# Substitutions in a nanobody designed against a pathogenicity island protein

The target was a pathogenicity island protein, or possibly one domain of it. Its binding site comprised helical surfaces and a loop-rich stretch near the C-terminus.

Target sequence: MQQEQDQSLKLVKLQLKYHNLSGQIEAYDKSLKEIRYTRDLYNKYLSMNNEDAFAGLEMVEDEITDKLRSAIKEFQKVVKALDKLNGVESDNKVTDLTEWRKVNQ

Starting nanobody: QVQLQESGGGLVQAGGSLRLSCAASGNILHFLVMGWYRQAPGKEREFVAAIDYDGDTDYADSVKGRFTISRDNAKNTVYLQMNSLKPEDTAVYYCASLRQIYWGQGTQVTVSS

This is the structural model for those sequences.
């Protein structure tokens, strides 16, 4: 009874993290695409007086890139924990490179 | 929806090089891990190389030291640099994403002796 309730609560918390991190990853990716589009526009029309704006965009791009990588690492941990709770074999993990050695049809 | 578009295959002499590309479009969650597979006539599809979002890689023993997988996350593109090619590398090369759920149409690589 209590162990089943504890497992169910742990599963729900991990599922909420999964959805939250999925949303973060998608939002960061969309933001990076918009920043790169803006950079491409600045490259076409860059003058010497706009170099600070271009450097500012690179700094923001780098920061969001770091946040995206961190979110992906946390997402991978959550997927691994969900797989463990659901009894999925380690070879079936979504982001495990060893999974990719097996050719599945 | 996810789409994978392969390019860069062709005919090359043994000892030569080719660079394959795989452009991916769609939701990034399907591109966190990407890989290359190949299938020669009359053989089963086999693993060649895989890369995760951080650039960590894994290779089949038969291609280690000759092939290099890489990715450009800004372009959602994965590359396979194939050096020192051998006739036994002749195959259709497929790009795949996320536990082989999405596959490209394949690109032919033919290595002549």
């Amino acid at each position: 009874m209590q162990q089943e309730q504890d497992q169910s609560l742990k599963l729900v918390k991990l599922q909420l993290k999964y959805h939250n991190l999925s949303g973060q990853i998608e939002a960061y990716d969309k933001s990076l695409k918009e920043i790169r589009y803006t950079r491409d526009l600045y490259n076409k029309y860059l003058s010497m007086n706009n170099e600070d704006a271009f450097a500012g965009l690179e700094m923001v791009e780098d920061e969001i890139t770091d946040k995206l990588r961190s979110a992906i690492k946390e997402f991978q941990k959550v997927v691994k924990a969900l797989d463990k709770l659901n009894g999925v074999e380690s070879d079936n993990k979504v982001t495990d490179l060893t999974e990719w050695r097996k050719v599945n049809q | 929806q996810v789409q994978l578009q392969e390019s860069g295959g062709g005919l090359v002499q043994a000892g030569g090089s080719l660079r394959l590309s795989c452009a991916a479009s769609g939701n990034i969650l399907h591109f966190l891990v990407m890989g290359w597979y190949r299938q020669a006539p009359g053989k089963e599809r086999e693993f060649v190389a895989a890369i995760d979002y951080d650039g960590d890689t894994d290779y089949a023993d038969s291609v280690k030291g000759r092939f290099t997988i890489s990715r450009d996350n800004a372009k959602n593109t994965v590359y396979l640099q194939m050096n020192s090619l051998k006739p036994e590398d002749t195959a259709v090369y497929y790009c795949a994403s996320l536990r082989q759920i999405y596959w490209g149409q394949g690109t032919q690589v033919t290595v002549s002796s």

All structures and binding effects were computed from modelled interfaces, and none was measured. Numbering is sequential along each chain, and residues belong to the nanobody unless labelled as target. Each mutant was built on the reference, the best design so far, and its substitutions were kept only where stated.

(1) p.Asp58Val replaced a CDR2 aspartate that lay against target Leu97 and formed a salt bridge with target Arg101. It left predicted binding essentially unchanged. Valine made no lasting contact, and the nanobody moved, separating Tyr37 from target Trp100. The salt bridge therefore appeared dispensable here.

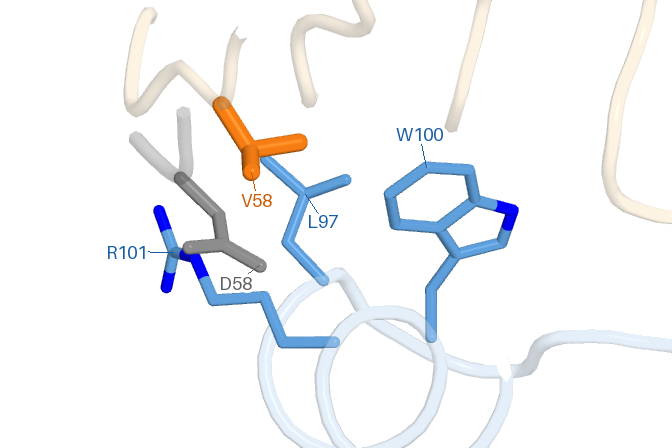
p.Asp58Val near target Leu97, Trp100 and Arg101, with the old side chain gray, the new one orange and target residues blue. Each close-up shows one of several predicted models, with close polar atoms joined by dashes; only those that persist from model to model count as bonds in the text.

(2) p.Met34Phe/p.Ser97Met changed a CDR1 and a CDR3 residue that each grazed target Trp100. The result was far poorer predicted binding. No reliable complex emerged, possibly because larger side chains crowded the tryptophan's surroundings.

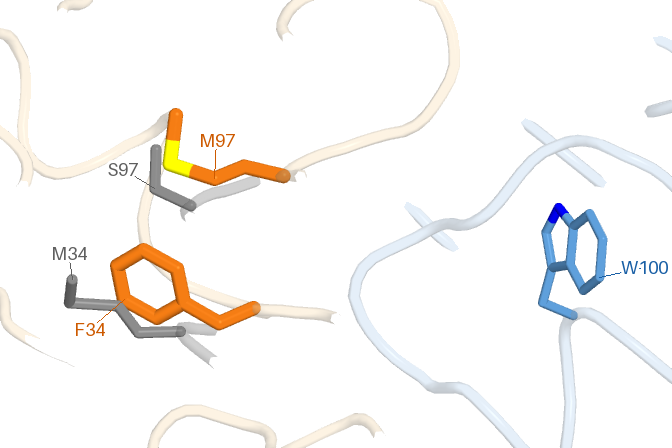
p.Met34Phe/p.Ser97Met near target Trp100.

(3) p.Arg99Asn replaced a CDR3 arginine in marginal contact with target Asn92. The computed effect on binding was positive, and the mutant became the reference. Asparagine brushed target Asp91, Asn92 and Val94. The nanobody repositioned, with Asp52 gaining a hydrogen bond to the target Leu97 backbone and Tyr37 losing its own to target Trp100. A short, neutral side chain may have fitted this loop more easily.

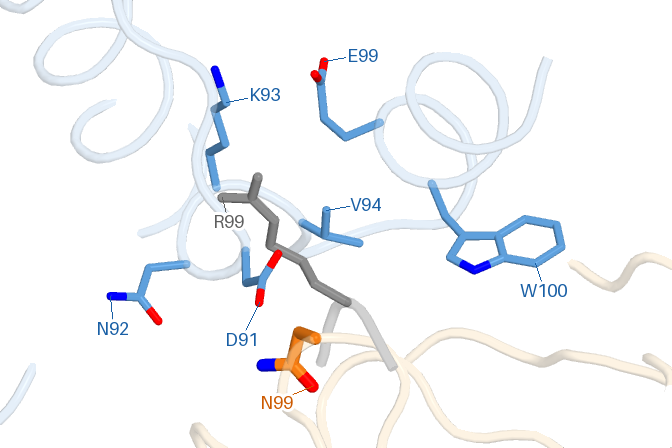
p.Arg99Asn beside target Asp91, Asn92, Val94 and Trp100.

(4) p.Asp58Asn removed the charge from an aspartate that now touched target Trp100 and paired with target Arg101. Binding was expected to be weaker than the reference's. Asparagine met target Val94 instead, and Leu32 and Val33 left target Thr95. This rearrangement may have mattered more than the salt bridge, which mutant 1 had lost without penalty.

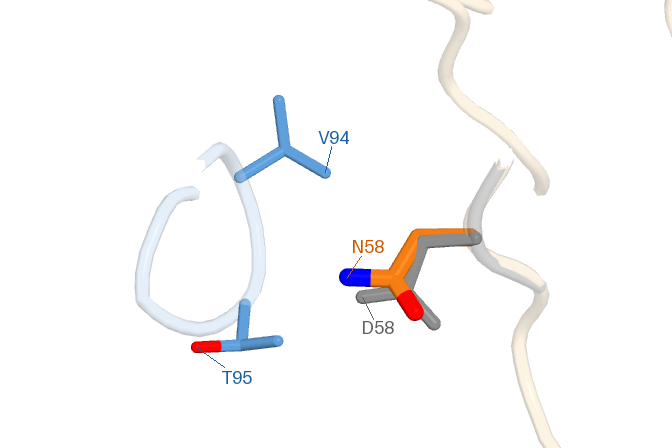
p.Asp58Asn near target Val94 and Thr95, with the old binder superposed on the new pose.

(5) p.His30Asn/p.Leu98Asp/p.Ile101Arg replaced Leu98, which rested against target Trp100, and a CDR1 and a CDR3 residue without stable contacts. The combination helped predicted binding and became the reference. Asn30 hydrogen-bonded to target Lys93 and Asp98 formed a salt bridge with it, although Arg101 brought a like charge nearby. The nanobody moved again, restoring the Val33 and Tyr37 contacts with target Trp100. Polar partners for the lysine plausibly helped, but no substitution was tested alone.

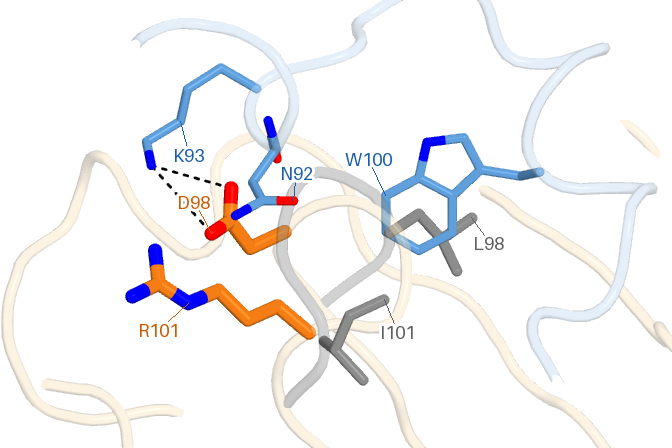
p.Leu98Asp and p.Ile101Arg near target Asn92, Lys93 and Trp100, with the old binder superposed on the new pose.

(6) p.Tyr53Phe/p.Ser97Asp altered a CDR2 tyrosine lying against target Ile72 and the serine bordering target Trp100. Much poorer binding was predicted. The complex could not be modelled with confidence. A poorly solvated charge at position 97 or the missing tyrosine hydroxyl could have been responsible.

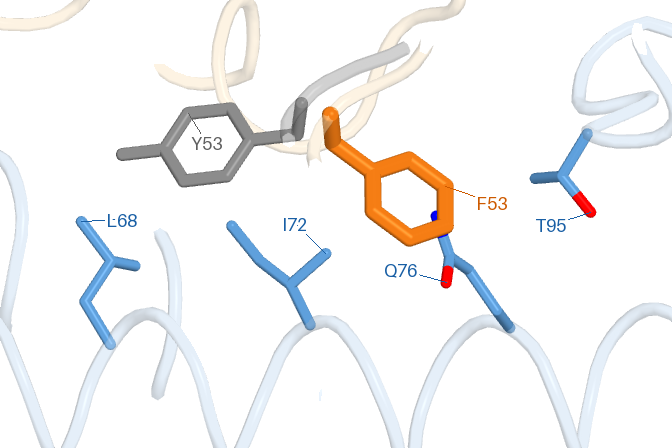
p.Tyr53Phe near target Leu68, Ile72 and Gln76, superposed on the earlier design's pose.

(7) p.Ala50Ile/p.Arg101Leu changed a CDR2 alanine touching target Trp100 and the arginine near target Lys93. The modelled effect on binding was strongly negative. Neither new residue held a contact, and framework Phe47 lost target Trp100. Isoleucine may have been too bulky for the tryptophan's niche, and removing the like charge brought no net rescue.

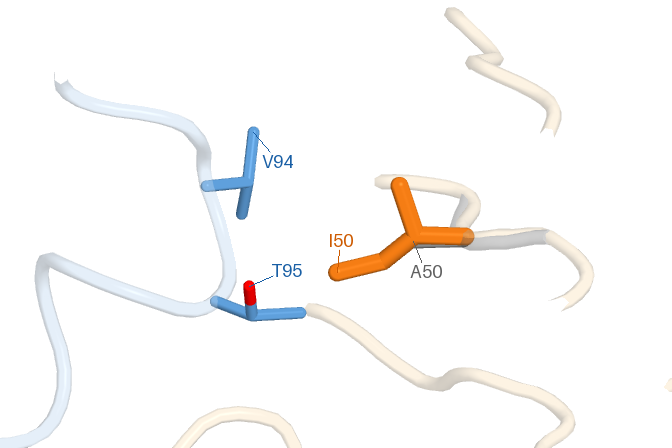
p.Ala50Ile near target Val94 and Thr95, with the old binder superposed on the new pose.

(8) p.Asp58Asn was applied to the current reference, where the aspartate contacted target Leu97 and bridged to target Arg101. Expected binding was on par with the reference's. Asparagine kept the leucine contact and hydrogen-bonded to the arginine. Unlike in mutant 4, the binding arrangement held, suggesting that the cost of this substitution depended on its context.

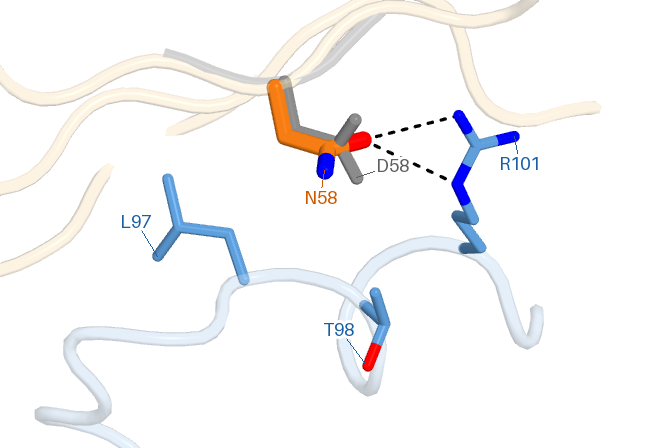
p.Asp58Asn beside target Leu97, Thr98 and Arg101.

(9) p.Asn30Gly/p.Tyr53Ser removed the side chains that hydrogen-bonded to target Lys93 and covered target Ile72. The pair severely hurt predicted binding. No dependable placement was found, perhaps because polar and hydrophobic anchors were lost together.

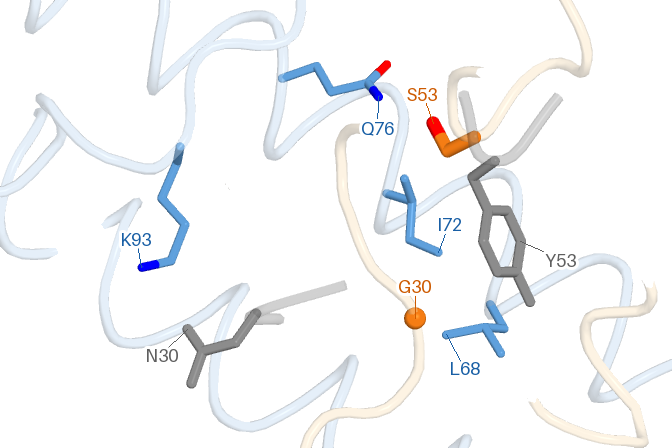
p.Asn30Gly/p.Tyr53Ser near target Ile72 and Lys93, superposed on the earlier design's pose.

(10) p.Asp56Ser replaced a CDR2 residue that only skimmed target Leu97. Predicted binding was essentially unaffected. Serine made the same faint contact, consistent with a peripheral position.

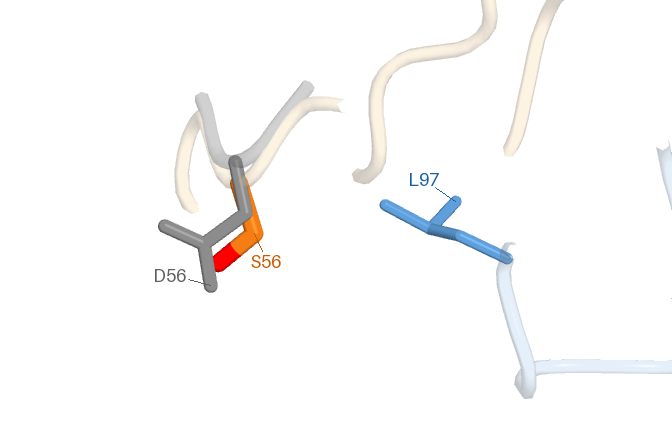
p.Asp56Ser near target Leu97.

(11) p.Ile28Phe/p.Ile51Thr/p.Tyr59Arg changed residues that, respectively, lay against target Asp29, grazed target Leu97 and made a backbone hydrogen bond to target Arg101. The computed effect on binding was strongly negative. Phe28 added contact with target Ile25 and Thr51 remained marginal, while Arg59 lost the hydrogen bond. Placing one arginine beside another may have contributed.

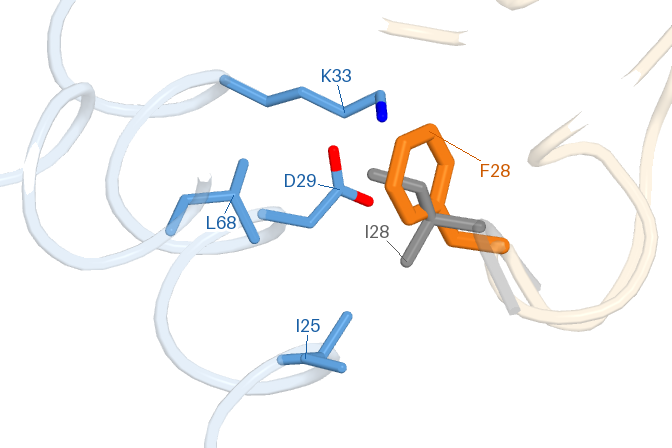
p.Ile28Phe beside target Ile25, Asp29, Lys33 and Leu68.

(12) p.Ile28Thr/p.Asp54Gln replaced the CDR1 isoleucine touching target Asp29 and a CDR2 aspartate paired with target Arg69. Binding was expected to be far weaker than the reference's. Thr28 hydrogen-bonded to target Asp29 and Gln54 leaned against target Lys73, while Leu29 lost target Glu26. The new contacts apparently did not offset the lost salt bridge and nonpolar surface.

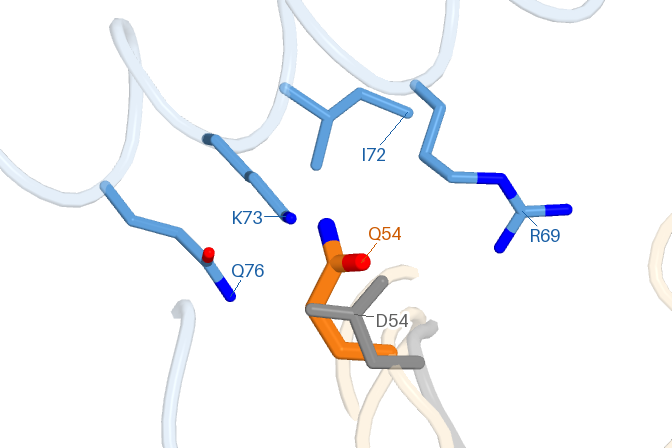
p.Asp54Gln near target Arg69, Ile72, Lys73 and Gln76.

(13) p.Phe31Arg/p.Asp56Ser changed a CDR1 phenylalanine with no persistent contact and the aspartate skimming target Leu97. The pair helped predicted binding and became the reference. Arg31 formed a salt bridge with target Asp29 despite nearby target Lys33, and Ile28 gained target Ile25 and Leu68. Ser56 stayed peripheral and had been neutral alone, so the arginine probably supplied the gain.

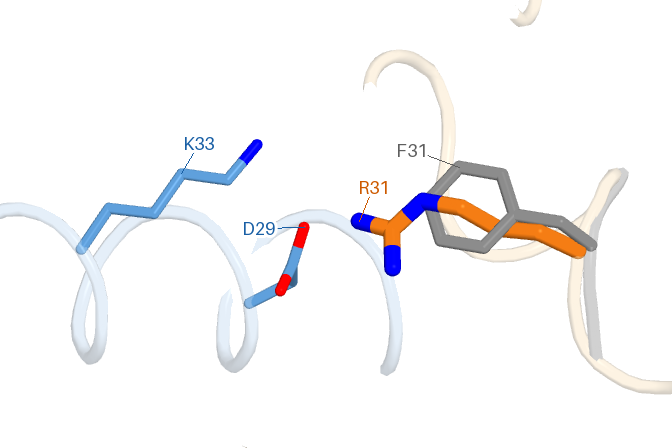
p.Phe31Arg beside target Asp29 and Lys33.

(14) p.Ile28Leu/p.Thr57Ile/p.Ser97Met altered the isoleucine nestled among target Ile25, Asp29 and Leu68, and residues bordering target Leu97 and Trp100, respectively. The result was far poorer predicted binding. No credible complex formed in the model. As in mutants 2 and 6, enlarging Ser97 was a possible cause, though never isolated.

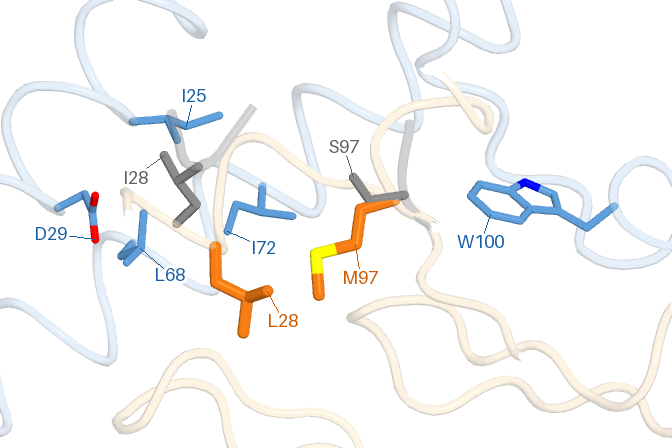
p.Ile28Leu and p.Ser97Met near target Ile25, Asp29, Leu68 and Trp100, superposed on the earlier design's pose.

(15) p.Asp58Asn/p.Asp98Tyr/p.Asn99Arg replaced the salt-bridge partners of target Arg101 and Lys93, plus an asparagine that touched target Asn92, Val94 and Trp100 and made a backbone hydrogen bond to target Asn104. The modelled effect on binding was strongly negative. The nanobody could not be placed reliably. Since Asn58 was tolerated in mutant 8, the bulkier CDR3 residues were the likelier cause.

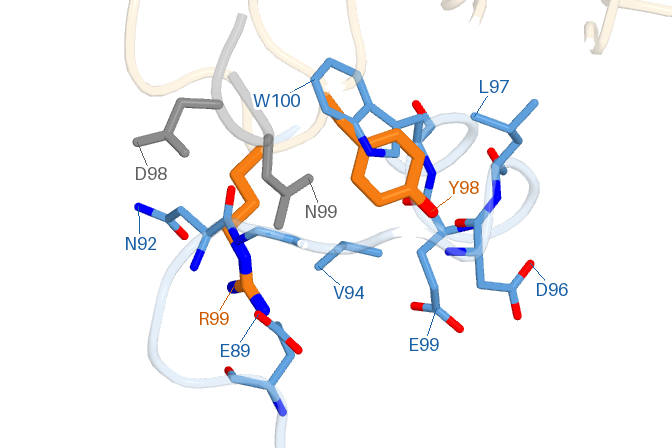
p.Asp98Tyr and p.Asn99Arg near target Asn92, Lys93, Val94 and Trp100, superposed on the earlier design's pose.

(16) p.Leu29Val/p.Ala50Val/p.Arg101Asn changed the leucine contacting target Ser22, Ile25, Glu26 and Phe75, the alanine against target Trp100, and the arginine near target Lys93. Binding was expected to be weaker than the reference's. Val29 retained only target Ile25 and Phe75, Val50 touched target Leu97 and Trp100, and Asn101 made no stable contact. The shorter residue at 29 probably filled its site less well. As in mutant 7, the effects of positions 50 and 101 could not be separated.

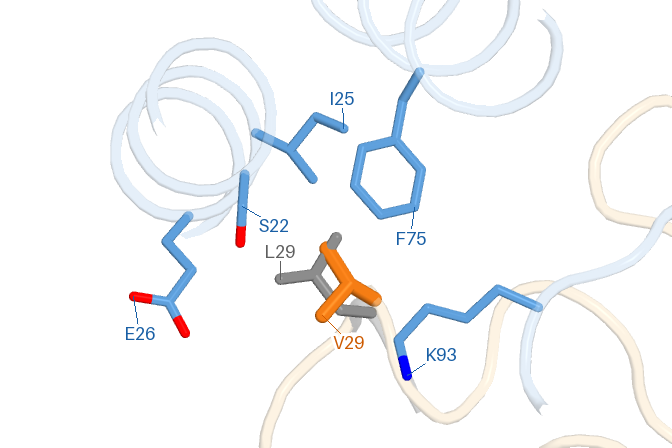
p.Leu29Val beside target Ser22, Ile25, Glu26 and Phe75.

(17) p.Asn27Tyr replaced a CDR1 asparagine hydrogen-bonded to target Glu26. It severely hurt predicted binding. No trustworthy complex was obtained, suggesting that the large ring could not reproduce the compact polar contact or disturbed the loop.

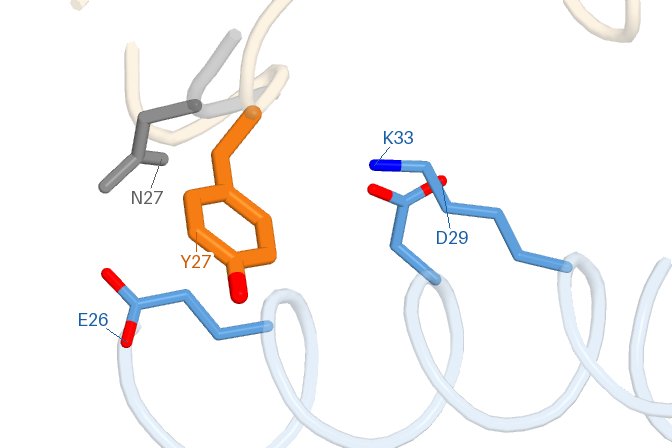
p.Asn27Tyr near target Glu26, Asp29 and Lys33, superposed on the earlier design's pose.

The best design was mutant 13, carrying p.His30Asn/p.Phe31Arg/p.Asp56Ser/p.Leu98Asp/p.Arg99Asn/p.Ile101Arg relative to the start. It was predicted to bind far better than the starting nanobody, with moderate confidence in its interface.

Final nanobody: QVQLQESGGGLVQAGGSLRLSCAASGNILNRLVMGWYRQAPGKEREFVAAIDYDGSTDYADSVKGRFTISRDNAKNTVYLQMNSLKPEDTAVYYCASDNQRYWGQGTQVTVSS

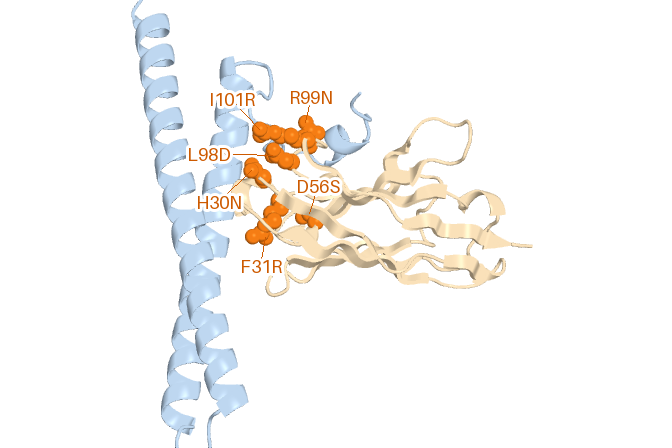
The final complex, with the target pale blue, the nanobody pale orange and side chains that differ from the start as orange spheres.

The predictions favored hydrophobic cover for the target's helices, with Ile28, Leu29, Leu32 and Tyr53 lying across target Ile25, Leu68, Ile72 and Phe75. Around that patch they favored a small hydrogen-bonding residue at 27 for target Glu26 and a positive charge at 31 for target Asp29. Target Trp100 was held by Val33, Tyr37, Phe47 and Ala50, while the preceding loop suited compact polar residues: Asn30 and Asp98 for target Lys93, and Asn99 beside target Asn92 and Val94. Position 56 tolerated serine, and the charge at 58 was dispensable in some contexts. The predictions argued against tyrosine at 27 and, less directly because the substitutions came in combinations, against enlarging positions 50 and 97 to 99, shortening Leu29, or replacing Ile28 or Tyr53.